Target, UPF0102 protein KKC69_03810: MNGTTDPPQVLGSRGERIATAFLRRKGYQILETGFRFGRGEIDIIARDGEYLVFVEVKTRSDLHYGGAEEAVDKEKRCQIRKVALGYLYRLHGALPFCRFDVVAVSSDSRSNRYNVRHFPNAFE

Starting minibinder: MSRRRRSPSRRRRRQATNLRMLARLVRELLEEVENSGGGGPADNRELFRMAYEILQRLVRAFR

Computed backbone of the complex, before any changes:
């Protein structure tokens, strides 16, 4: 009962871990993963120079999936914005430059490899 | 090879974009409180407090 106390959402998925490593290799400083506020969550919060970056990680397991990889529907964008406001409220001082990014992680079921696509400023 | 930015108009555009985005966050929060009927006790007051404090920070960024 006391052996494992971590909630599953705190550890993040494999796609989120891949996205985190990808951003770190790009020189981003990872500040939070799985930040929750109210009923919403932001997968990754990172710093890229002057920018505080709120990242939505999208995962795909099918190479034939169509549609825009960077798209985030309207309700999800509202949730992400509210969570970002909760994070900003806890910061002191001047408000930073903010950015909302998408990182799409797709898998190839035959090679067990991952492709990572990064879409800066995917929405506002 | 990284280069330093020297364009004041680029920085001004980034500030305007950032302020517009932050103002949108505040507007959406206020609309949520209004749509919930505004009858909530401490939860609605906390949301109003958050919006107010973010607005104060926005005003300071303009001056």
């Amino acid at each position: 009962m006391n052996g494992t106390t971590d909630p599953p959402q705190v550890l993040g998925s494999r796609g989120e871990r891949i996205a985190t490593a990808f951003l770190r290799r790009k020189g981003y400083q990872i500040l939070e993963t799985g930040f929750r506020f109210g009923r919403g969550e932001i997968d990754i919060i990172a710093r890229d120079g002057e920018y505080l970056v709120f990242v939505e990680v999208k995962t795909r397991s099918d190479l034939h999936y169509g549609g825009a990889e960077e798209a985030v529907d309207k309700e999800k964008r509202c949730q992400i914005r509210k969570v970002a406001l909760g994070y900003l409220y806890r910061l002191h001082g001047a408000l930073p430059f903010c950015r909302f990014d998408v990182v799409a992680v797709s898998s190839d079921s035959r090679s067990n490899r991952y492709n990572v696509r990064h879409f800066p400023n995917a929405f506002e | 090879m990284s280069r330093r930015r020297r364009s004041p108009s680029r920085r001004r555009r980034r500030q305007a974009t950032n302020l517009r985005m932050l103002a949108r966050l505040v507007r959406e929060l206020l609309e949520e409180v209004e749509n919930s009927g505004g009858g909530g006790p401490a939860d609605n007051r906390e949301l109003f407090r958050m919006a107010y404090e973010i607005l104060q920070r926005l005003v300071r960024a303009f001056r």

The structures and binding effects described here may be plausible, but all are computed and none is measured.

The first trial mutates L to E at position 25 of the binder, and predicted target engagement is reduced relative to the template (the best design so far, here the starting sequence). L25, in the first helix, rests against the target's R81 and L85. With glutamate there, the binder cannot be placed reliably. The likely cause is the cost of burying a charge where a nonpolar side chain fits, even with an arginine nearby.

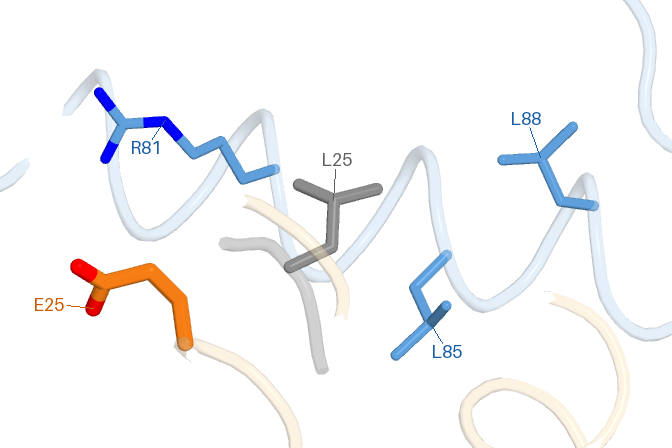
L to E at position 25, overlaid on the template's pose near target R81, L85 and L88, with the old side chain gray, the new one orange and target residues blue. Each close-up shows one of several predicted models, with close polar atoms joined by dashes; some don't hold up in repeat predictions, and the text doesn't count them.

If R is mutated to Y at position 3, the template is expected to be roughly matched as a binder. This position lies in a loop near the binder's N terminus, and neither side chain keeps a lasting contact with the target. The template retains R3.

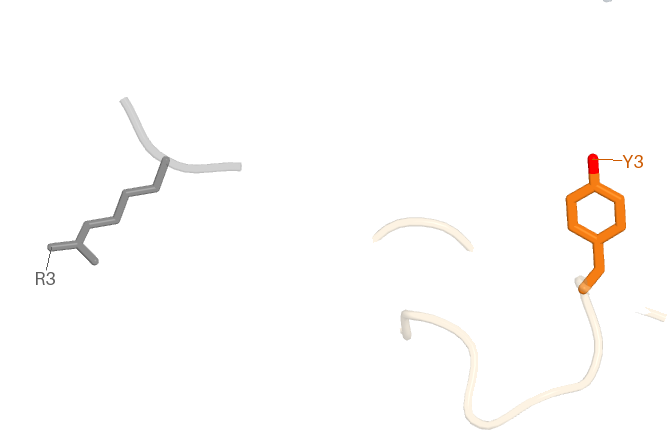
R to Y at position 3, with the template overlaid on the new pose and no target residue near enough to draw.

Computationally, the binder carrying R to V at position 49 binds comparably to the template. Arginine and valine alike only graze the target's Y89 from the second helix, which may be why losing the charge matters little. The binder's L47 picks up a contact with target F37, without evident benefit, and the mutation is not kept.

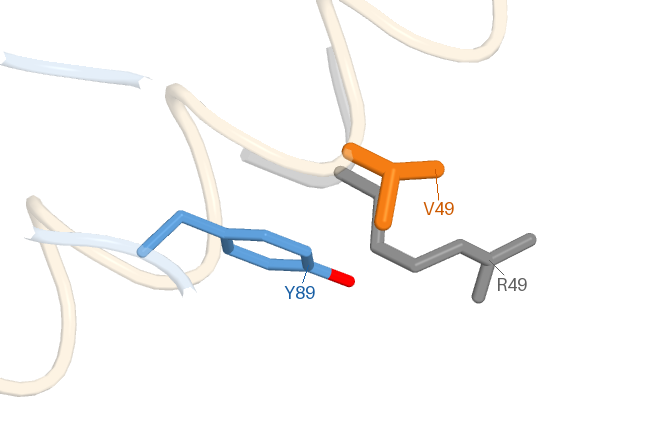
R to V at position 49, beside target Y89.

The next trial builds M to A at position 21 into the template, giving a weaker predicted binder. M21 reaches from the first helix to C98 and F100 on a target strand, and the alanine variant has no dependable bound pose. A methyl group is probably too short to cover this hydrophobic patch, so M21 stays.

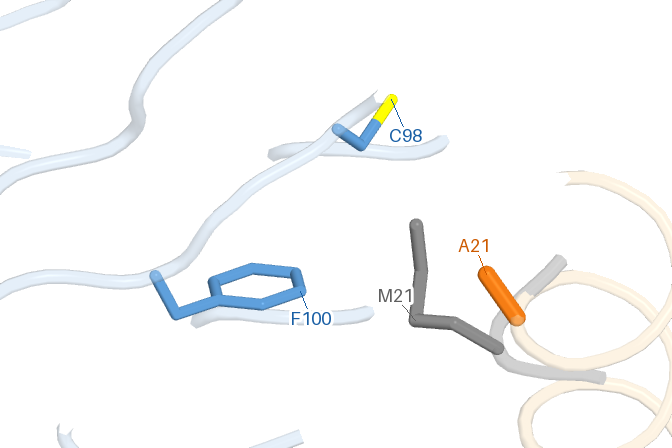
M to A at position 21, with target C98 and F100.

With L to K at position 58, predicted engagement is comparable to the template's. Both side chains lie against target L95 from the second helix, lysine presumably using its hydrocarbon stem in place of leucine. Elsewhere, binder E28 gains contact with target C78, and binder L47 with target F37 and L85, while binder L29 and R57 lose their packing against target L85 and L95, respectively. The template is unchanged.

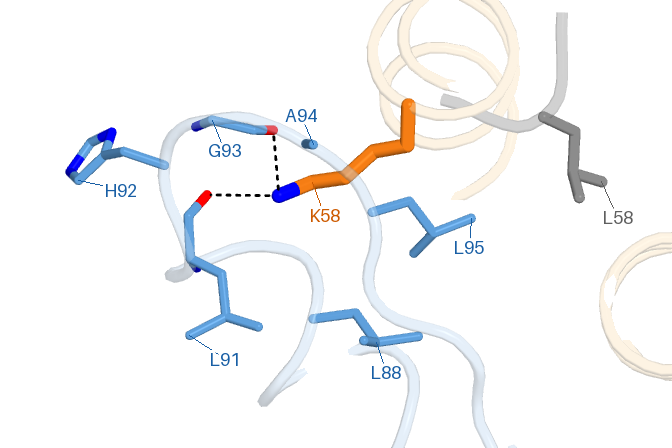
L to K at position 58, with the template overlaid on the new pose near target L88 and L91 through L95.

If E gives way to Y at position 28, the variant is predicted to bind about as well as the template. E28, in the first helix, forms a salt bridge with target R81, and tyrosine packs against that same arginine. One kind of interaction seems to compensate for the other. Binder L47 again gains contact with target F37, but the mutation is not carried forward.

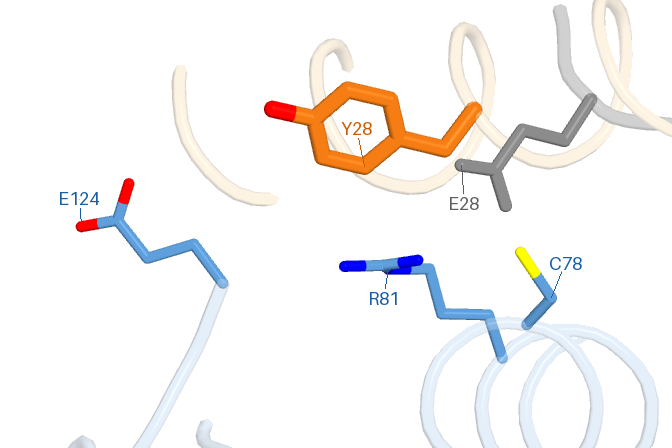
E to Y at position 28, with target C78, R81 and E124.

In the computation, the binder carrying M to I at position 50 binds far more favorably than the template. From the second helix, methionine touches the target's F37 and Y89. Isoleucine keeps both and also reaches target L85, while binder R11 gains packing against target F97 and binder L47 against target F37. The branched, less flexible side chain probably fits this hydrophobic surface more snugly. This variant becomes the template.

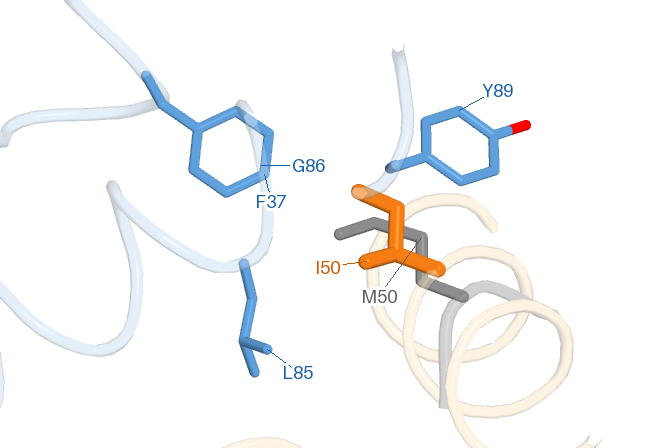
M to I at position 50, among target F37, L85, G86 and Y89.

Built from the new template, the variant with M to S at position 21 is a far weaker binder in the prediction. Methionine's contacts with target C98 and F100 give way to an uncertain pose. Serine is polar and alanine is not, but both are small, suggesting that the missing nonpolar bulk is what matters. M21 is retained.

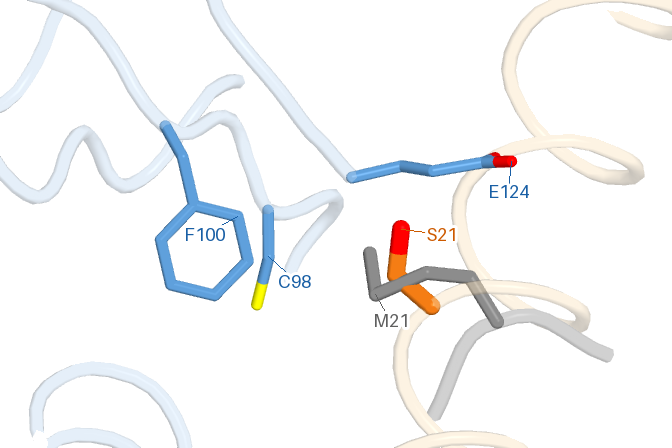
M to S at position 21, with target C98, F100 and E124.

R to Y at position 3, now tried alongside I50, leaves modelled engagement about level with the template's. Once more, neither residue settles against the target, so this loop position appears to lie outside the interface. The mutation is set aside.

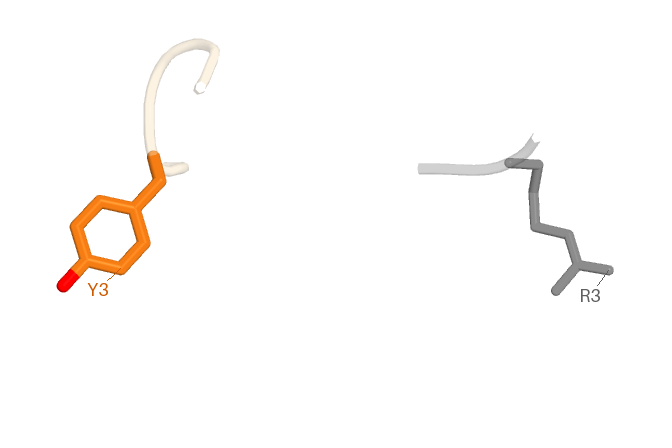
R to Y at position 3, with the I50 template overlaid on the new pose and no target residue within drawing range.

If L to E at position 25 is repeated in this background, the template is expected to remain the better binder by a wide margin. L25 here touches target F100 as well as R81 and L85, whereas the glutamate variant finds no convincing placement. The packing around binder I50 apparently cannot offset a charge in this patch.

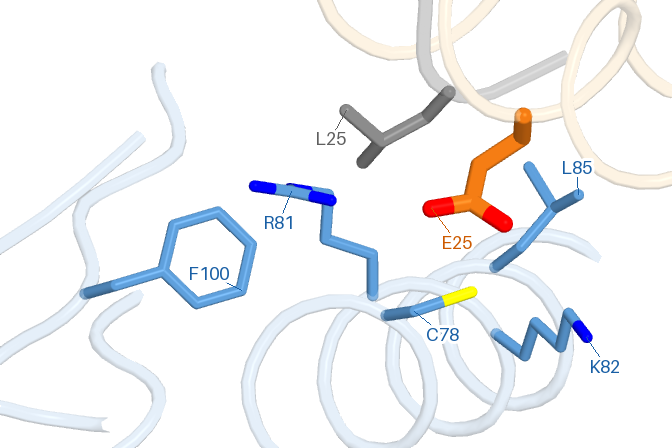
L to E at position 25, with target C78, R81, K82, L85 and F100.

As modelled, the binder carrying L to Y at position 29 binds much less favorably than the template. Both residues pack from the first helix against target K82 and L85, so the contacts alone do not explain the drop. The larger, rigid ring may fit poorly against the target helix. L29 stays.

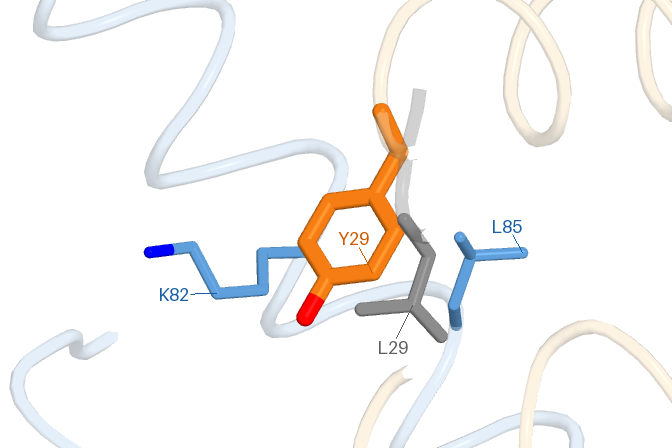
L to Y at position 29, against target K82 and L85.

The following trial puts R to Q at position 11 into the template, and the result is a weaker predicted binder. R11, in the first helix, makes a salt bridge with target E50 and leans on target F97. The shorter, neutral glutamine only brushes them. Losing the charge pair and the packing plausibly outweighs a new contact between binder I54 and target Y89, and R11 is kept.

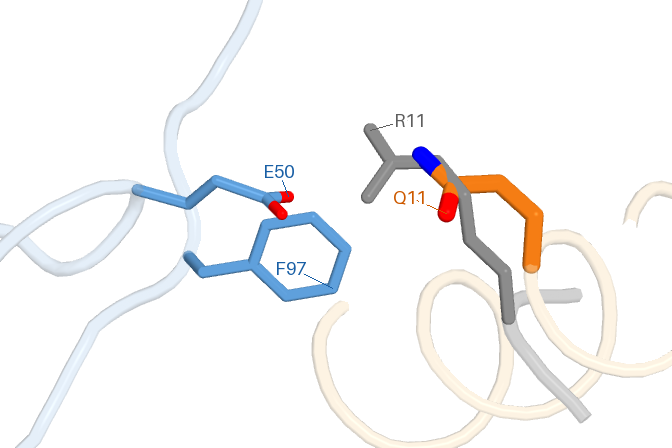
R to Q at position 11, with target E50 and F97.

The predicted effect of E to L at position 53 is sharply reduced engagement relative to the template. Either side chain meets target Y89 from the second helix, but in the first helix R11 loses its packing with target F97, and L22 with target C98. The local contact does not account for the result, although the distant losses hint that leucine subtly changes how the binder sits. The mutation is dropped.

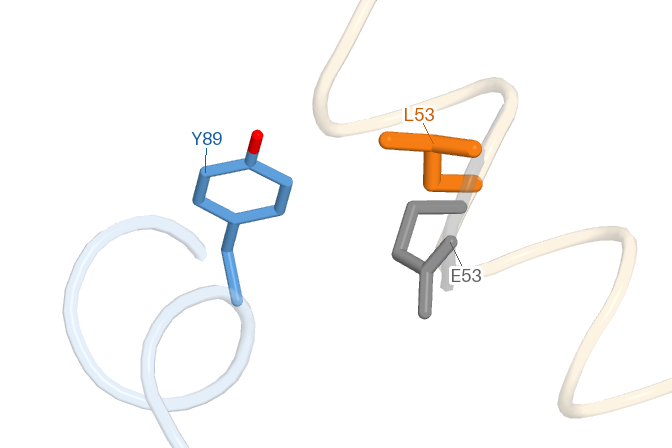
E to L at position 53, beside target Y89.

If L is mutated to F at position 58, the template is predicted to stay much the better binder. Leucine touches target L95, while phenylalanine holds no consistent contact. Binder R11 also loses target E50 and F97, and binder L22 loses target L95. New packing of binder R24, E28 and L47 against target R81, C78 and K82, respectively, does not compensate. Since lysine is tolerated in the starting design, the position seems to accept an aliphatic chain more readily than a ring.

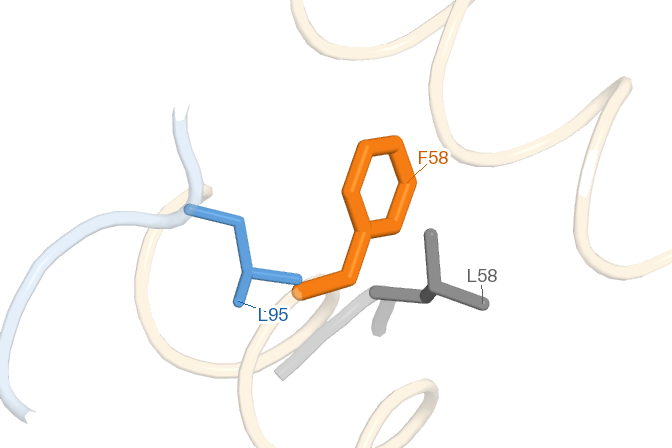
L to F at position 58, with target L95.

Computationally, the binder carrying I to V at position 54 binds very unfavorably compared with the template. I54, in the second helix, contacts target L85, L88 and L95. Valine keeps L85 and meets target Y89, but loses L88 and L95. It is only one carbon smaller, yet that carbon seems necessary to span the target's leucine cluster. I54 remains.

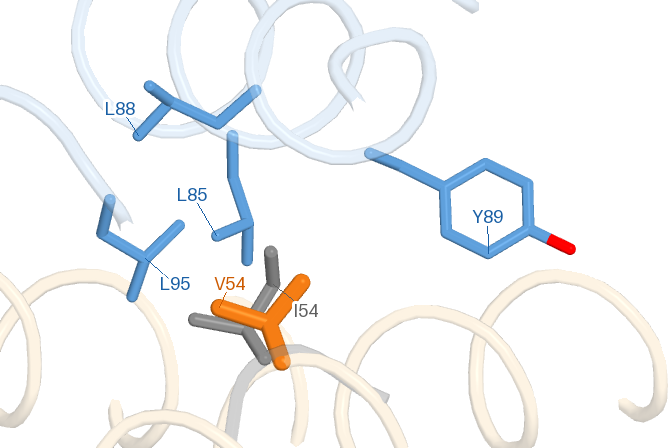
I to V at position 54, among target L85, L88, Y89 and L95.

The variant with E to N at position 53, built from the template, is the stronger predicted binder. Asparagine lies against target Y89 just as glutamate does, so the contacts offer no clear reason. Taken with the leucine trial, the result suggests a preference for a compact, neutral, polar side chain here. N53 joins I50 in the template.

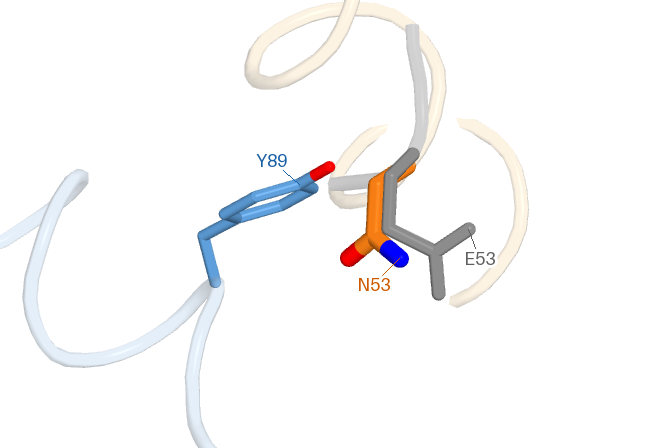
E to N at position 53, beside target Y89.

Applied to this template, L to E at position 25 greatly reduces predicted engagement. Leucine again sits against target R81, L85 and F100, and glutamate again leaves the binding mode unresolved. The same direction in three backgrounds supports the inference that this site needs nonpolar packing, and L25 is kept.

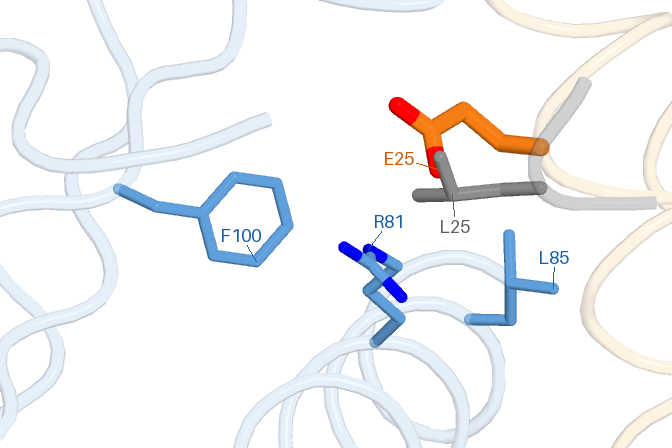
L to E at position 25, overlaid on the template's pose near target R81, L85 and F100.

If R is changed to W at position 14, the template is expected to remain far the better binder. R14, in the first helix, pairs with target E50 and packs against target F97. Tryptophan contacts target L95, P96 and F97 and hydrogen bonds to the backbone of L95 and P96, but the pose shifts. Binder R10 takes up the contacts with target E50 and F97 that R11 loses, and binder Q15 parts from F97. The new interactions probably do not repay the lost R14 salt bridge and the altered seating.

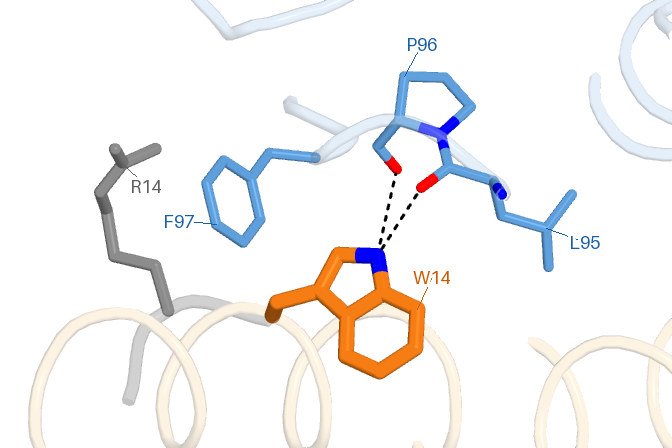
R to W at position 14, with the template overlaid on the new pose near target L95, P96 and F97.

The best design overall carries M to I at position 50 and E to N at position 53. It has a confidently modelled interface and is predicted to bind far better than the starting design.

Final sequence: MSRRRRSPSRRRRRQATNLRMLARLVRELLEEVENSGGGGPADNRELFRIAYNILQRLVRAFR

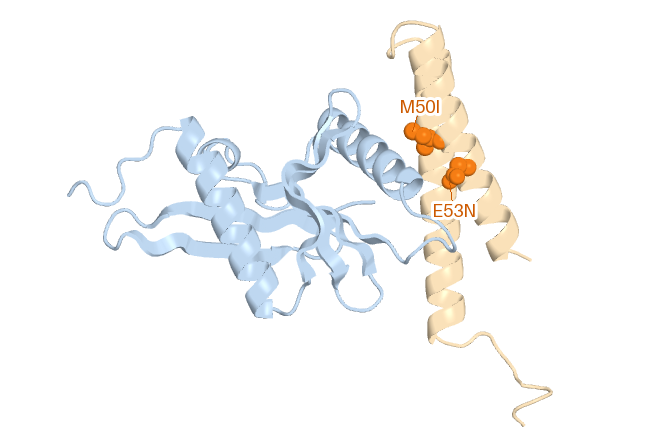
The final complex, with the target pale blue, the binder pale orange and the mutated side chains, I50 and N53, as orange spheres.

For this target, the predictions favor a closely fitted hydrophobic center drawn from both binder helices. The first helix needs a long nonpolar side chain at position 21 for target C98 and F100, and leucines at positions 25 and 29 around target L85. The second does best with isoleucine at position 50, against target F37, L85 and Y89, and at position 54, against target L88 and L95. Position 58 suits an aliphatic chain that reaches target L95, and asparagine is the best residue tried at position 53.

Around that center, the predictions favor arginines at binder positions 11 and 14, each pairing with target E50 and lying against F97. The final model also has backbone hydrogen bonds to the target from binder N18 and R57, and salt bridges from binder R24 and E32 to target E124 and K82, though no trial mutates these residues. Binder positions 3, 28 and 49 tolerate the mutations tried but gain nothing from them. The changes to avoid are shrinking position 21 or 54, placing glutamate at 25 or leucine at 53, giving up the arginine at 11 or 14, and introducing bulky aromatic rings at 14, 29 or 58.